# An antibody Fv against limonene-1,2-epoxide hydrolase

Target, bacterial limonene-1,2-epoxide hydrolase: MKFALLAMAVAFFSPTVWSQTCTTPSEAEHRKLRTPIETVTAFSAAFPKDNGTFAIRQWFTPRTVWVNEGVSTTTGIEEALAFLNRPGKSPDITAVHFDMLAIAADGNRVLTERLDRFVRKDGSSVAAVKVMGIFEVEGDCIVAWWDYFDVNFSKKISNTQK

Starting Fv: VH: QVQLVQSGAEVKKPGASVKVSCKASGYTFRYFSIHWVRQAPGQGLEWMGYISMRYDTTNYHQNFKDRVTMTRDTSISTAYMELSRLRSDDTAVYYCARSKRSENGDYYFYPWGQGTTVTVSS VL: DIVMSQSPSSLSASVGDRVTITCKSSQSLLQDFFGLNYLAWYQQKPGKSPKLLIYWASILKSGVPDRFSGSGSGTDFTLTISSLQPEDFATYYCQQTYVGPTFGQGTKLEIK

Computed backbone of the complex, before any changes:
């Protein structure tokens, strides 16, 4: 004999931990979306948590392209996390903070001027780099992110300390 | 499904030109570059150059600079490589391959096209 | 051009063997601050296009079996196959991914 009540109870105990973190354009009509600037601001503010893992899982899509010009390019969430957890990462760096100096939008593109600070657990700086970054937003998801900076920012500091 | 599909095999005489197409699907074409790599029979892989889809800029290896032209048509997600003044030692399989960018770092290739055999004989 | 030197040029092995292939670059491929090594490994079977196995020297491409691994830093790199399978008999190439990409000459892995 089937338990109709038990089947309904099983349906109520179904996993509801599907975390739709950002909204694609196809879902947009069912809730209010952040603007492109609001999306990038929220992403940037969240980035220090779990050394970027939280923010990547919340705002990236399976197709998101992330470019650190002259350094790396990743596609999707798994490659972005592989970059964040790369074997050669300095163990001293526990977070990156994006100090937003200016932000503007051109449609779905968000232009940012930042100082990115790589910090230790105690909050002291390992390095800082001036960045011009461009984000492309669809719905309230980040679908592309290009950061432009001097690839040699740490080498210049090293060379002057001789 | 990320895929690159190339045009069919070509047989050419010395002095002719060949134009190979590479049609992309399954990803955002404008975010990546297309590189061209050839392999002569029984030989290794030889990088020829790339075209950036984002910037429509090219970079050719010195050995091909004066004979190769790489172009794109973003409306049909297709890249082209044209090699002119063909010689018998241009006989090879020509591959297109996707890479993420045009300068300094991260030129690993995924996916590759199936290859286009070009035979140059008199 | 950055010169990539592979060793050995050919190798005979049996199914179940552990195999190592080395690759040496004429320049360091290490980006100091980010800790990335700009080296990739490819597998190529006769009549087929190359297949990406490993990028950033040690990161396995999605869908590649975990018997493949990469190691090394700077100028010296190694591809390892921990227990050789019948489908692993192929030619293997390393490639520097930094500037004007260049390939090693290849290592042909054959059935003993």
């Amino acid at each position: 004999m089937k338990f109709a009540l038990l089947a309904m109870a099983v349906a109520f105990f179904s996993p509801t931990v599907w975390s739709q973190t950002c909204t694609t354009p196809s879902e947009a009509e069912h809730r209010k979306l952040r603007t492109p600037i609001e999306t990038v601001t929220a992403f940037s503010a969240a980035f220090p948590k779990d050394n970027g893992t939280f923010a990547i899982r919340q705002w990236f899509t399976p197709r998101t392209v992330w470019v650190n010009e002259g350094v790396s390019t990743t596609t999707g969430i798994e490659e972005a996390l592989a970059f964040l957890n790369r074997p050669g990462k300095s163990p001293d760096i526990t977070a990156v903070h994006f100090d937003m100096l200016a932000i503007a939008a051109d449609g779905n593109r968000v232009l940012t001027e930042r100082l990115d600070r790589f910090v230790r657990k105690d909050g002291s700086s390992v390095a800082a780099v001036k960045v011009m970054g461009i984000f492309e937003v669809e719905g309230d998801c980040i679908v592309a992110w290009w950061d432009y900076f001097d690839v040699n920012f740490s080498k210049k500091i090293s060379n002057t300390q001789k | 499904q990320v895929q690159l599909v190339q045009s069919g095999a070509e047989v050419k005489k010395p002095g002719a030109s060949v134009k190979v197409s590479c049609k992309a699907s399954g990803y955002t074409f404008r975010y990546f570059s297309i590189h061209w790599v050839r392999q002569a029979p029984g030989q290794g892989l030889e990088w020829m150059g790339y075209i950036s889809m984002r910037y429509d800029t090219t970079n050719y290896h010195q050995n091909f600079k004066d004979r190769v032209t790489m172009t794109r048509d973003t409306s049909i997600s297709t890249a082209y490589m044209e090699l002119s003044r063909l010689r018998s030692d241009d006989t090879a399989v020509y591959y297109c391959a996707r890479s993420k960018r045009s300068e300094n770092g991260d030129y690993y290739f995924y996916p590759w096209g199936q290859g286009t055999t070009v035979t140059v004989s008199s | 051009d950055i010169v990539m030197s592979q060793s050995p040029s050919s190798l005979s092995a049996s199914v179940g063997d552990r195999v190592t292939i080395t690759c040496k670059s004429s320049q360091s491929l290490l980006q100091d601050f980010f800790g990335l090594n700009y080296l990739a490994w490819y597998q190529q079977k006769p009549g087929k296009s190359p297949k990406l196995l490993i990028y950033w020297a040690s990161i396995l491409k999605s869908g590649v079996p975990d018997r493949f691994s990469g190691s090394g830093s700077g100028t010296d790199f190694t591809l390892t196959i921990s227990s050789l399978q019948p489908e692993d008999f192929a030619t293997y190439y390393c490639q520097q991914t930094y500037v004007g990409p260049t390939f090693g000459q290849g290592t042909k892995l054959e059935i003993k």

All structures and binding effects described here are computed predictions, not laboratory measurements.

## CDR-H3 and CDR-L1

The first variant combines H:N104Y in CDR-H3 with L:Y38I in CDR-L1 (H: and L: mark the binder's chains, each numbered sequentially; target residues have no prefix). It is predicted to bind far more weakly. In the parent sequence, H:N104 only grazes G70 and V71, while L:Y38 rests against V71 and hydrogen-bonds to its backbone. Isoleucine cannot make that bond, but the variant has no reliably modelled complex, and either substitution could be responsible.

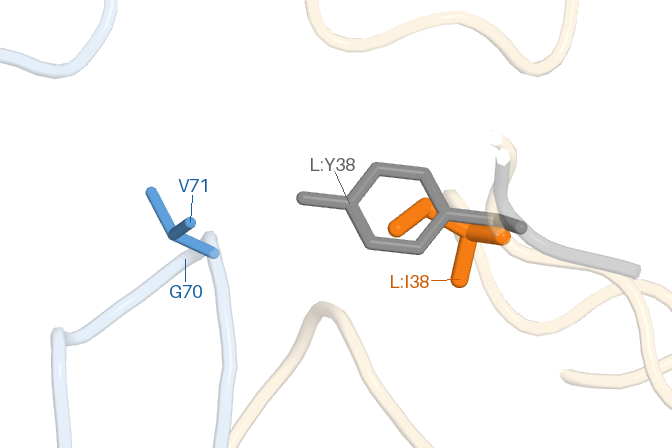
L:Y38I beside G70 and V71, with the old side chain in gray, the new one in orange and target residues in blue. The close-ups each come from a single predicted structure, whose polar contacts are dashed; the text goes by what most predictions agree on, which may be fewer bonds.

Pairing H:N104R with H:Y108R is predicted to boost binding. Position H:104 stays at the margin of the interface. H:Y108 hardly reaches the target, whereas arginine there hydrogen-bonds to the T73 backbone and forms a salt bridge with E79. Elsewhere, hydrogen bonds appear from H:S102 to E69 and from L:S62 to E78, while H:K100 gives up its bonds to T75 and E79, and H:R101 its salt bridge with E69. H:R108 looks the likelier contributor, though neither substitution is tested alone. Both enter the parent sequence.

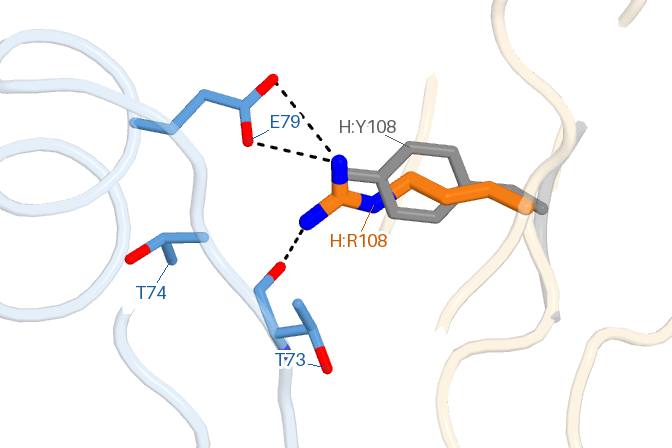
H:Y108R with target residues T73, T74 and E79.

H:D106E lengthens an acidic side chain in CDR-H3 and leaves predicted binding about the same. Glutamate, like aspartate, lies against S72 and hydrogen-bonds to the T73 backbone, so the site seems to accept either length. The parent sequence keeps aspartate.

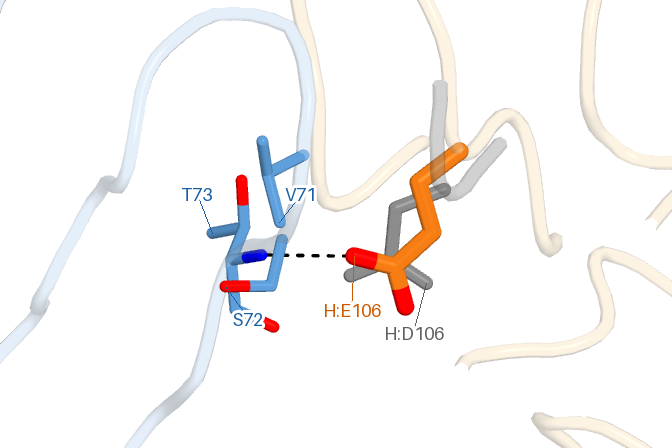
H:D106E alongside V71, S72 and T73.

With L:F33W in CDR-L1, no appreciable change in affinity is expected. The phenylalanine occupies a largely hydrophobic patch formed by I93, F118, A127, F153 and S154. Tryptophan covers the same residues and reaches V126 as well, apparently without benefit, and is not carried forward.

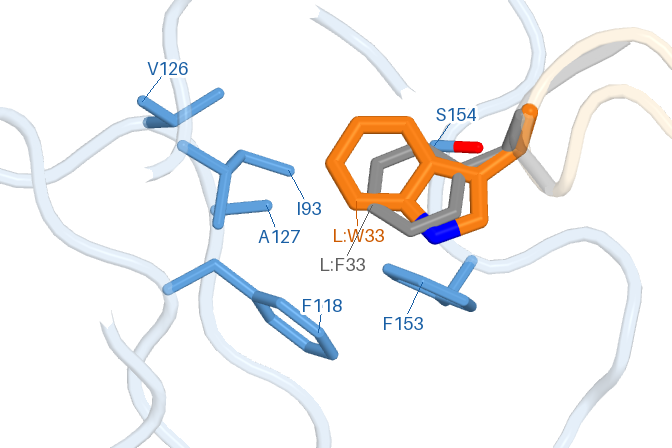
L:F33W among I93, F118, V126, A127, F153 and S154.

## CDR-H1 and the light-chain loops

For H:Y31M in CDR-H1 together with the reversion H:R108Y, the predicted effect is negative. H:Y31 sits against V65, E136, A144 and W146 and hydrogen-bonds to E136; methionine retains only V65 and W146. The reversion removes the arginine's bonds to T73 and E79, and although L:K61 now pairs with E79, H:S102 loses its bond to E69. Both substitutions plausibly cost something, and neither is kept.

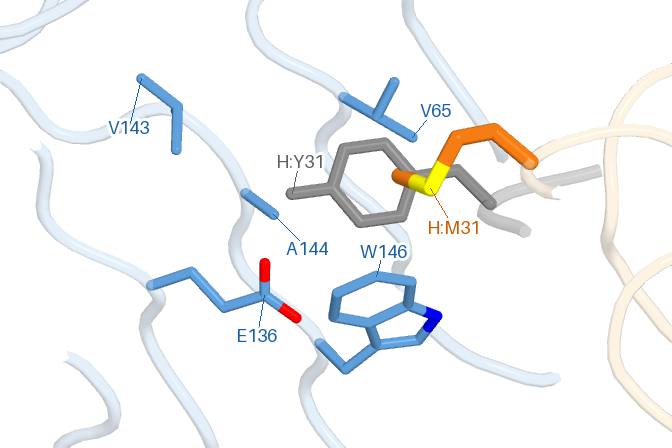
H:Y31M with V65, E136, V143, A144 and W146.

L:F34D, in CDR-L1, brings a large predicted loss. The phenylalanine nestles among V71, F83, F149 and F153. Aspartate keeps the backbone hydrogen bond to R86 and still meets V71 and F83, but no longer reaches F149 or F153. Its neighbour L:F33 also loses I93, F118 and A127. A short, charged side chain probably suits this nonpolar surface poorly and unsettles the adjacent ring too. Phenylalanine stays.

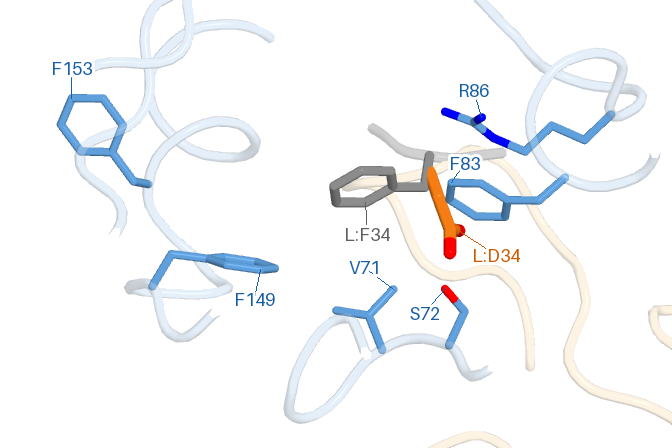
L:F34D with V71, F83, R86, F149 and F153.

The CDR-L2 substitution L:S62R is predicted to be roughly neutral. Serine's hydrogen bond to E78 gives way to a salt bridge and side-chain packing with the same glutamate. The cost of desolvating and ordering an arginine may cancel the added attraction. The parent sequence is unchanged.

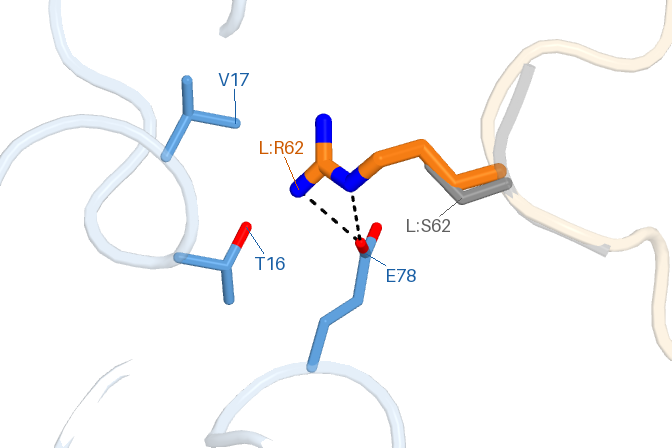
L:S62R with target residues T16, V17 and E78.

A variant carrying H:R30Y in CDR-H1 is expected to bind about as well as the parent sequence. The salt bridge with E136 disappears, tyrosine finds no lasting contact, and the bond from L:S62 to E78 is lost as well. These polar contacts therefore seem to contribute little. H:R30 remains.

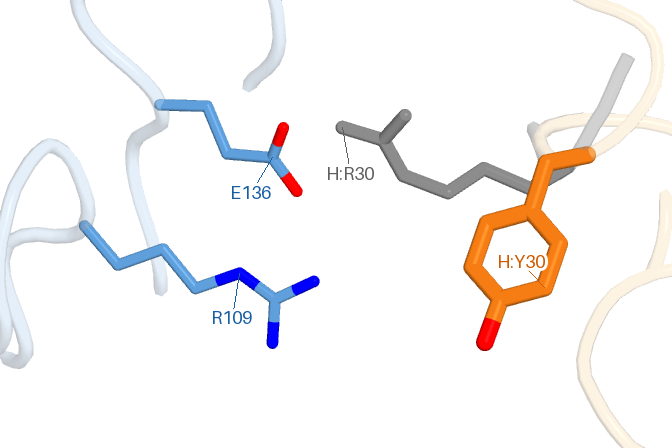
H:R30Y with target residues R109 and E136.

H:F32Y adds a hydroxyl to a CDR-H1 ring and gives a predicted gain. The ring still leans on V65, and the new group hydrogen-bonds to T75. H:K100 also settles against T74 and T75 and recovers its salt bridge with E79. The likely advantage is that tyrosine reaches a polar partner without giving up nonpolar contact. H:Y32 joins the parent sequence.

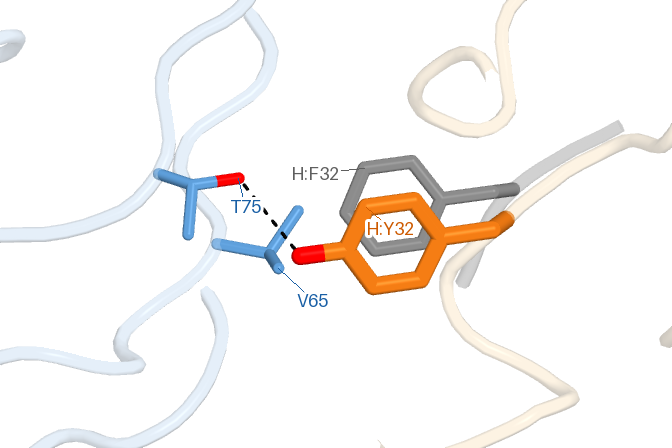
H:F32Y next to V65 and T75.

## CDR-H3 and nearby light-chain positions

Removing a CDR-H3 side chain with H:R101G is predicted to diminish binding. The arginine lies against W146 and makes a backbone hydrogen bond to it; glycine does neither and merely brushes E69. H:R54 picks up contact with W146, but H:K100 loses T74 and T75, and H:R104 loses its packing against V151. This suggests that H:R101 helps position the loop, and it is retained.

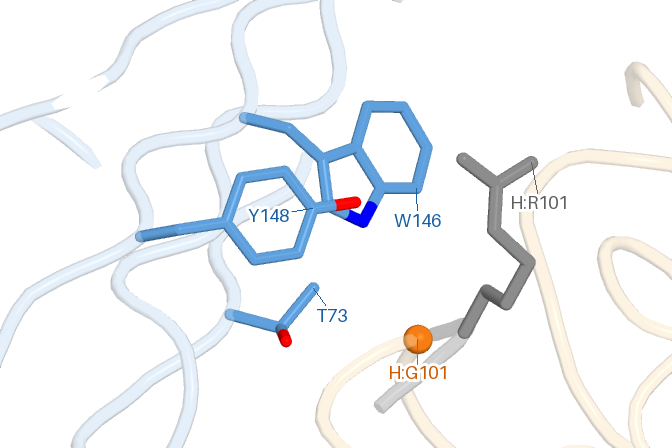
H:R101G with T73, W146 and Y148.

H:R101K combined with the framework substitution L:Y55K is expected to reduce affinity sharply. Lysine at H:101 still touches W146 but lacks the backbone hydrogen bond. Lysine at L:55 keeps the tyrosine's contact with E79 and adds a salt bridge. Meanwhile H:R104 leaves V151, H:D106 loses its backbone bond to T73, and L:W56 leaves S72. The new charge pair apparently cannot offset these scattered losses, which cannot be assigned to one substitution. Both are dropped.

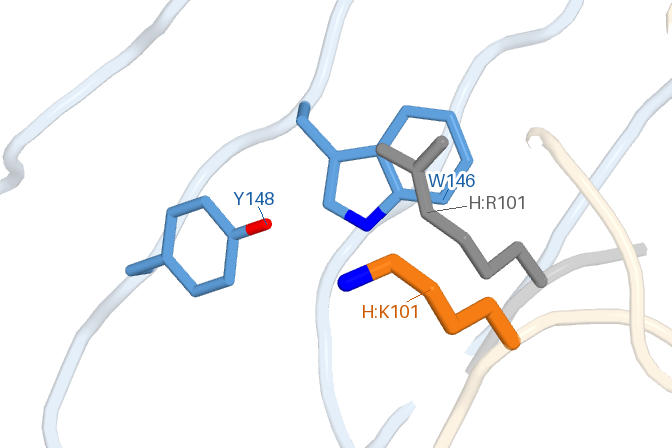
H:R101K with W146 and Y148.

H:K100G makes little difference to predicted binding. The lysine runs along T73, T74 and T75 and pairs with E79, while glycine scarcely meets T73. Nearby, H:R101 trades its backbone bond to W146 for a hydrogen bond to Y148, and H:S102 and H:R104 lose contacts with E69 and V151, respectively. The contacts do not explain why so much loss is tolerated. The parent sequence keeps lysine.

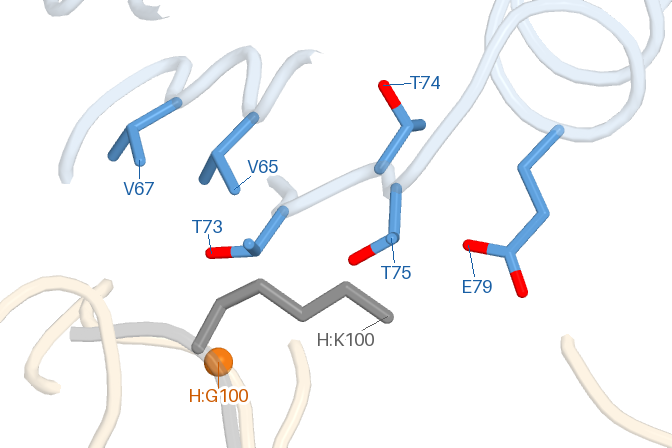
H:K100G with V65, V67, T73, T74, T75 and E79.

Proline at the same position, H:K100P, also leaves expected affinity about level. It touches T73 but makes no salt bridge, and H:G105 gains a backbone-to-backbone hydrogen bond with G70. Together with the glycine variant, this implies that the lysine is dispensable, perhaps because H:R108 already pairs with E79. Proline is not adopted.

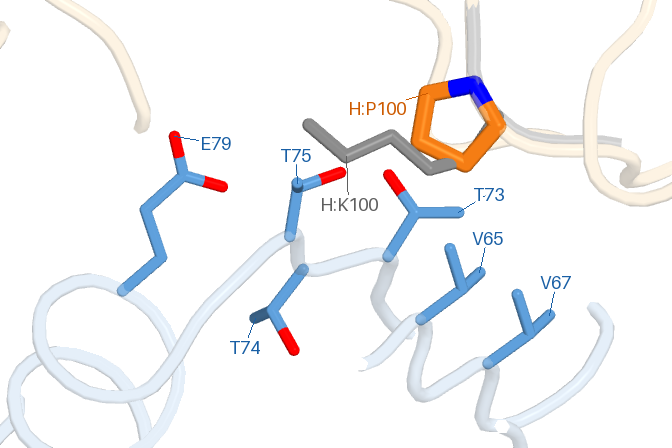
H:K100P with V65, V67, T73, T74, T75 and E79.

The charge reversal H:D106K produces a predicted loss. Aspartate rests on S72 and hydrogen-bonds to T73 through both its backbone and its side chain. Lysine abandons these contacts for G70, and H:R104 loses V151. Since glutamate is tolerated here, the site probably favors a carboxylate that can accept a hydrogen bond from the T73 backbone. H:D106 stays.

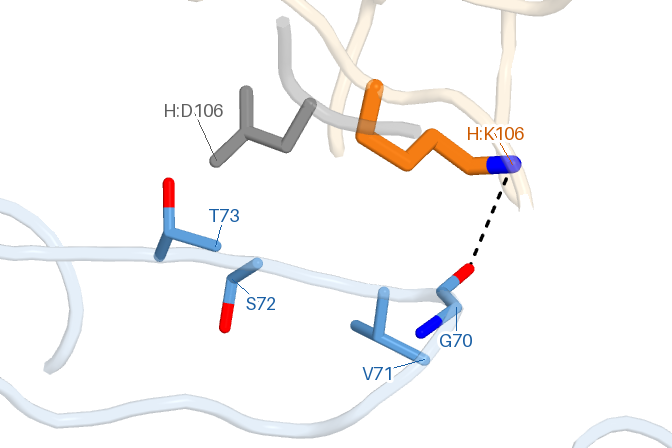
H:D106K along G70, V71, S72 and T73.

L:Y38H in CDR-L1 is predicted to leave binding essentially unchanged. Histidine reproduces tyrosine's packing against V71 and its hydrogen bond to that residue's backbone, and L:K61 gains a salt bridge with E79. A ring bearing a hydrogen-bond donor seems sufficient, which isoleucine in the first variant does not offer. Tyrosine is retained.

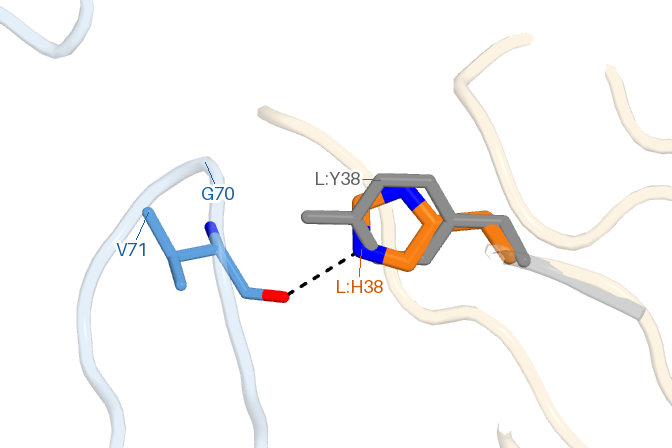
L:Y38H beside G70 and V71.

The variant with H:K100R and H:R101F is predicted to bind more weakly. Arginine at H:100 behaves much like lysine, pairing with E79, and hydrogen-bonds to T75. Phenylalanine at H:101 loses W146 and only skims E69 and T73, while contacts from H:S102 to E69, H:R104 to V151 and the H:D106 backbone to T73 also go. Given the tolerance of H:100, the change at H:101 is the likelier cause. Neither is kept.

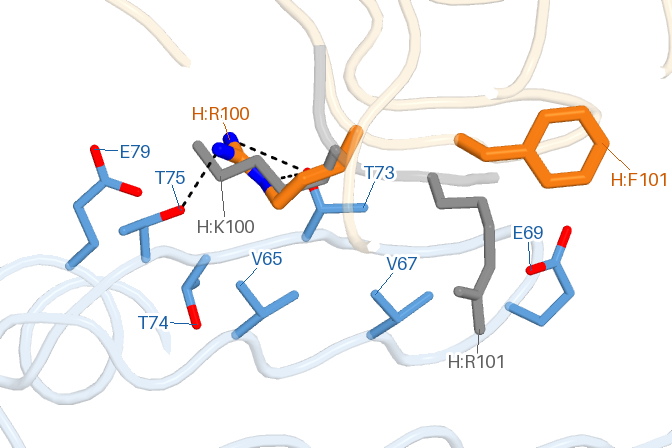
H:K100R and H:R101F with V65, V67, E69, T73, T74, T75 and E79.

H:R101D, paired with L:D32E in CDR-L1, is expected to reduce affinity. Neither acid at L:32 holds a stable contact with the target. Aspartate at H:101 loses W146 and lies at the edge of contact with the like-charged E69, while H:K100 lets go of T74, T75 and E79. The resemblance to H:R101G points to removal of the arginine, although a part for L:D32E cannot be excluded. The parent sequence stands.

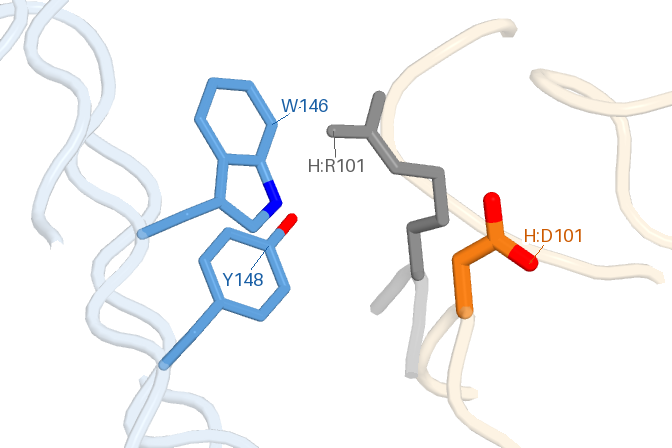
H:R101D with W146 and Y148.

## The whole interface

The best design carries H:F32Y, H:N104R and H:Y108R. It is predicted to bind far more tightly than the starting Fv, and its interface is modelled with confidence.

Final Fv: VH: QVQLVQSGAEVKKPGASVKVSCKASGYTFRYYSIHWVRQAPGQGLEWMGYISMRYDTTNYHQNFKDRVTMTRDTSISTAYMELSRLRSDDTAVYYCARSKRSERGDYRFYPWGQGTTVTVSS VL: DIVMSQSPSSLSASVGDRVTITCKSSQSLLQDFFGLNYLAWYQQKPGKSPKLLIYWASILKSGVPDRFSGSGSGTDFTLTISSLQPEDFATYYCQQTYVGPTFGQGTKLEIK

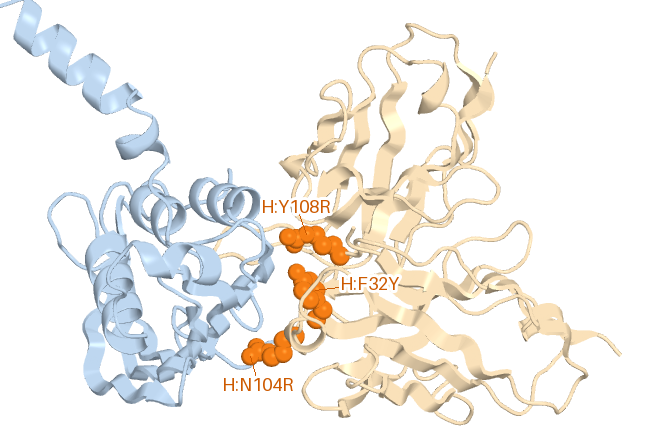
The final complex, with the target in pale blue, the binder in pale orange and side chains that differ from the start as orange spheres.

The predictions favor aromatic residues against the target's hydrophobic surface: phenylalanine or tryptophan at L:33, and phenylalanine at L:34. Where a polar partner adjoins a nonpolar one, they favor rings that also hydrogen-bond: tyrosine at H:32 for V65 and T75, tyrosine or histidine at L:38 for V71, and probably tyrosine at H:31 for W146 and E136.

In CDR-H3, they favor arginine at H:101 against W146, an acid at H:106 facing T73, and arginine at H:108 reaching T73 and E79, although that last gain is seen only together with H:R104. Positions H:30, H:100 and L:62 tolerate the substitutions tried, so a salt bridge alone is a poor guide to predicted affinity. The changes to avoid are an acid at L:34, lysine at H:106 and replacement of H:R101, which accompanies a predicted loss in every variant that includes it.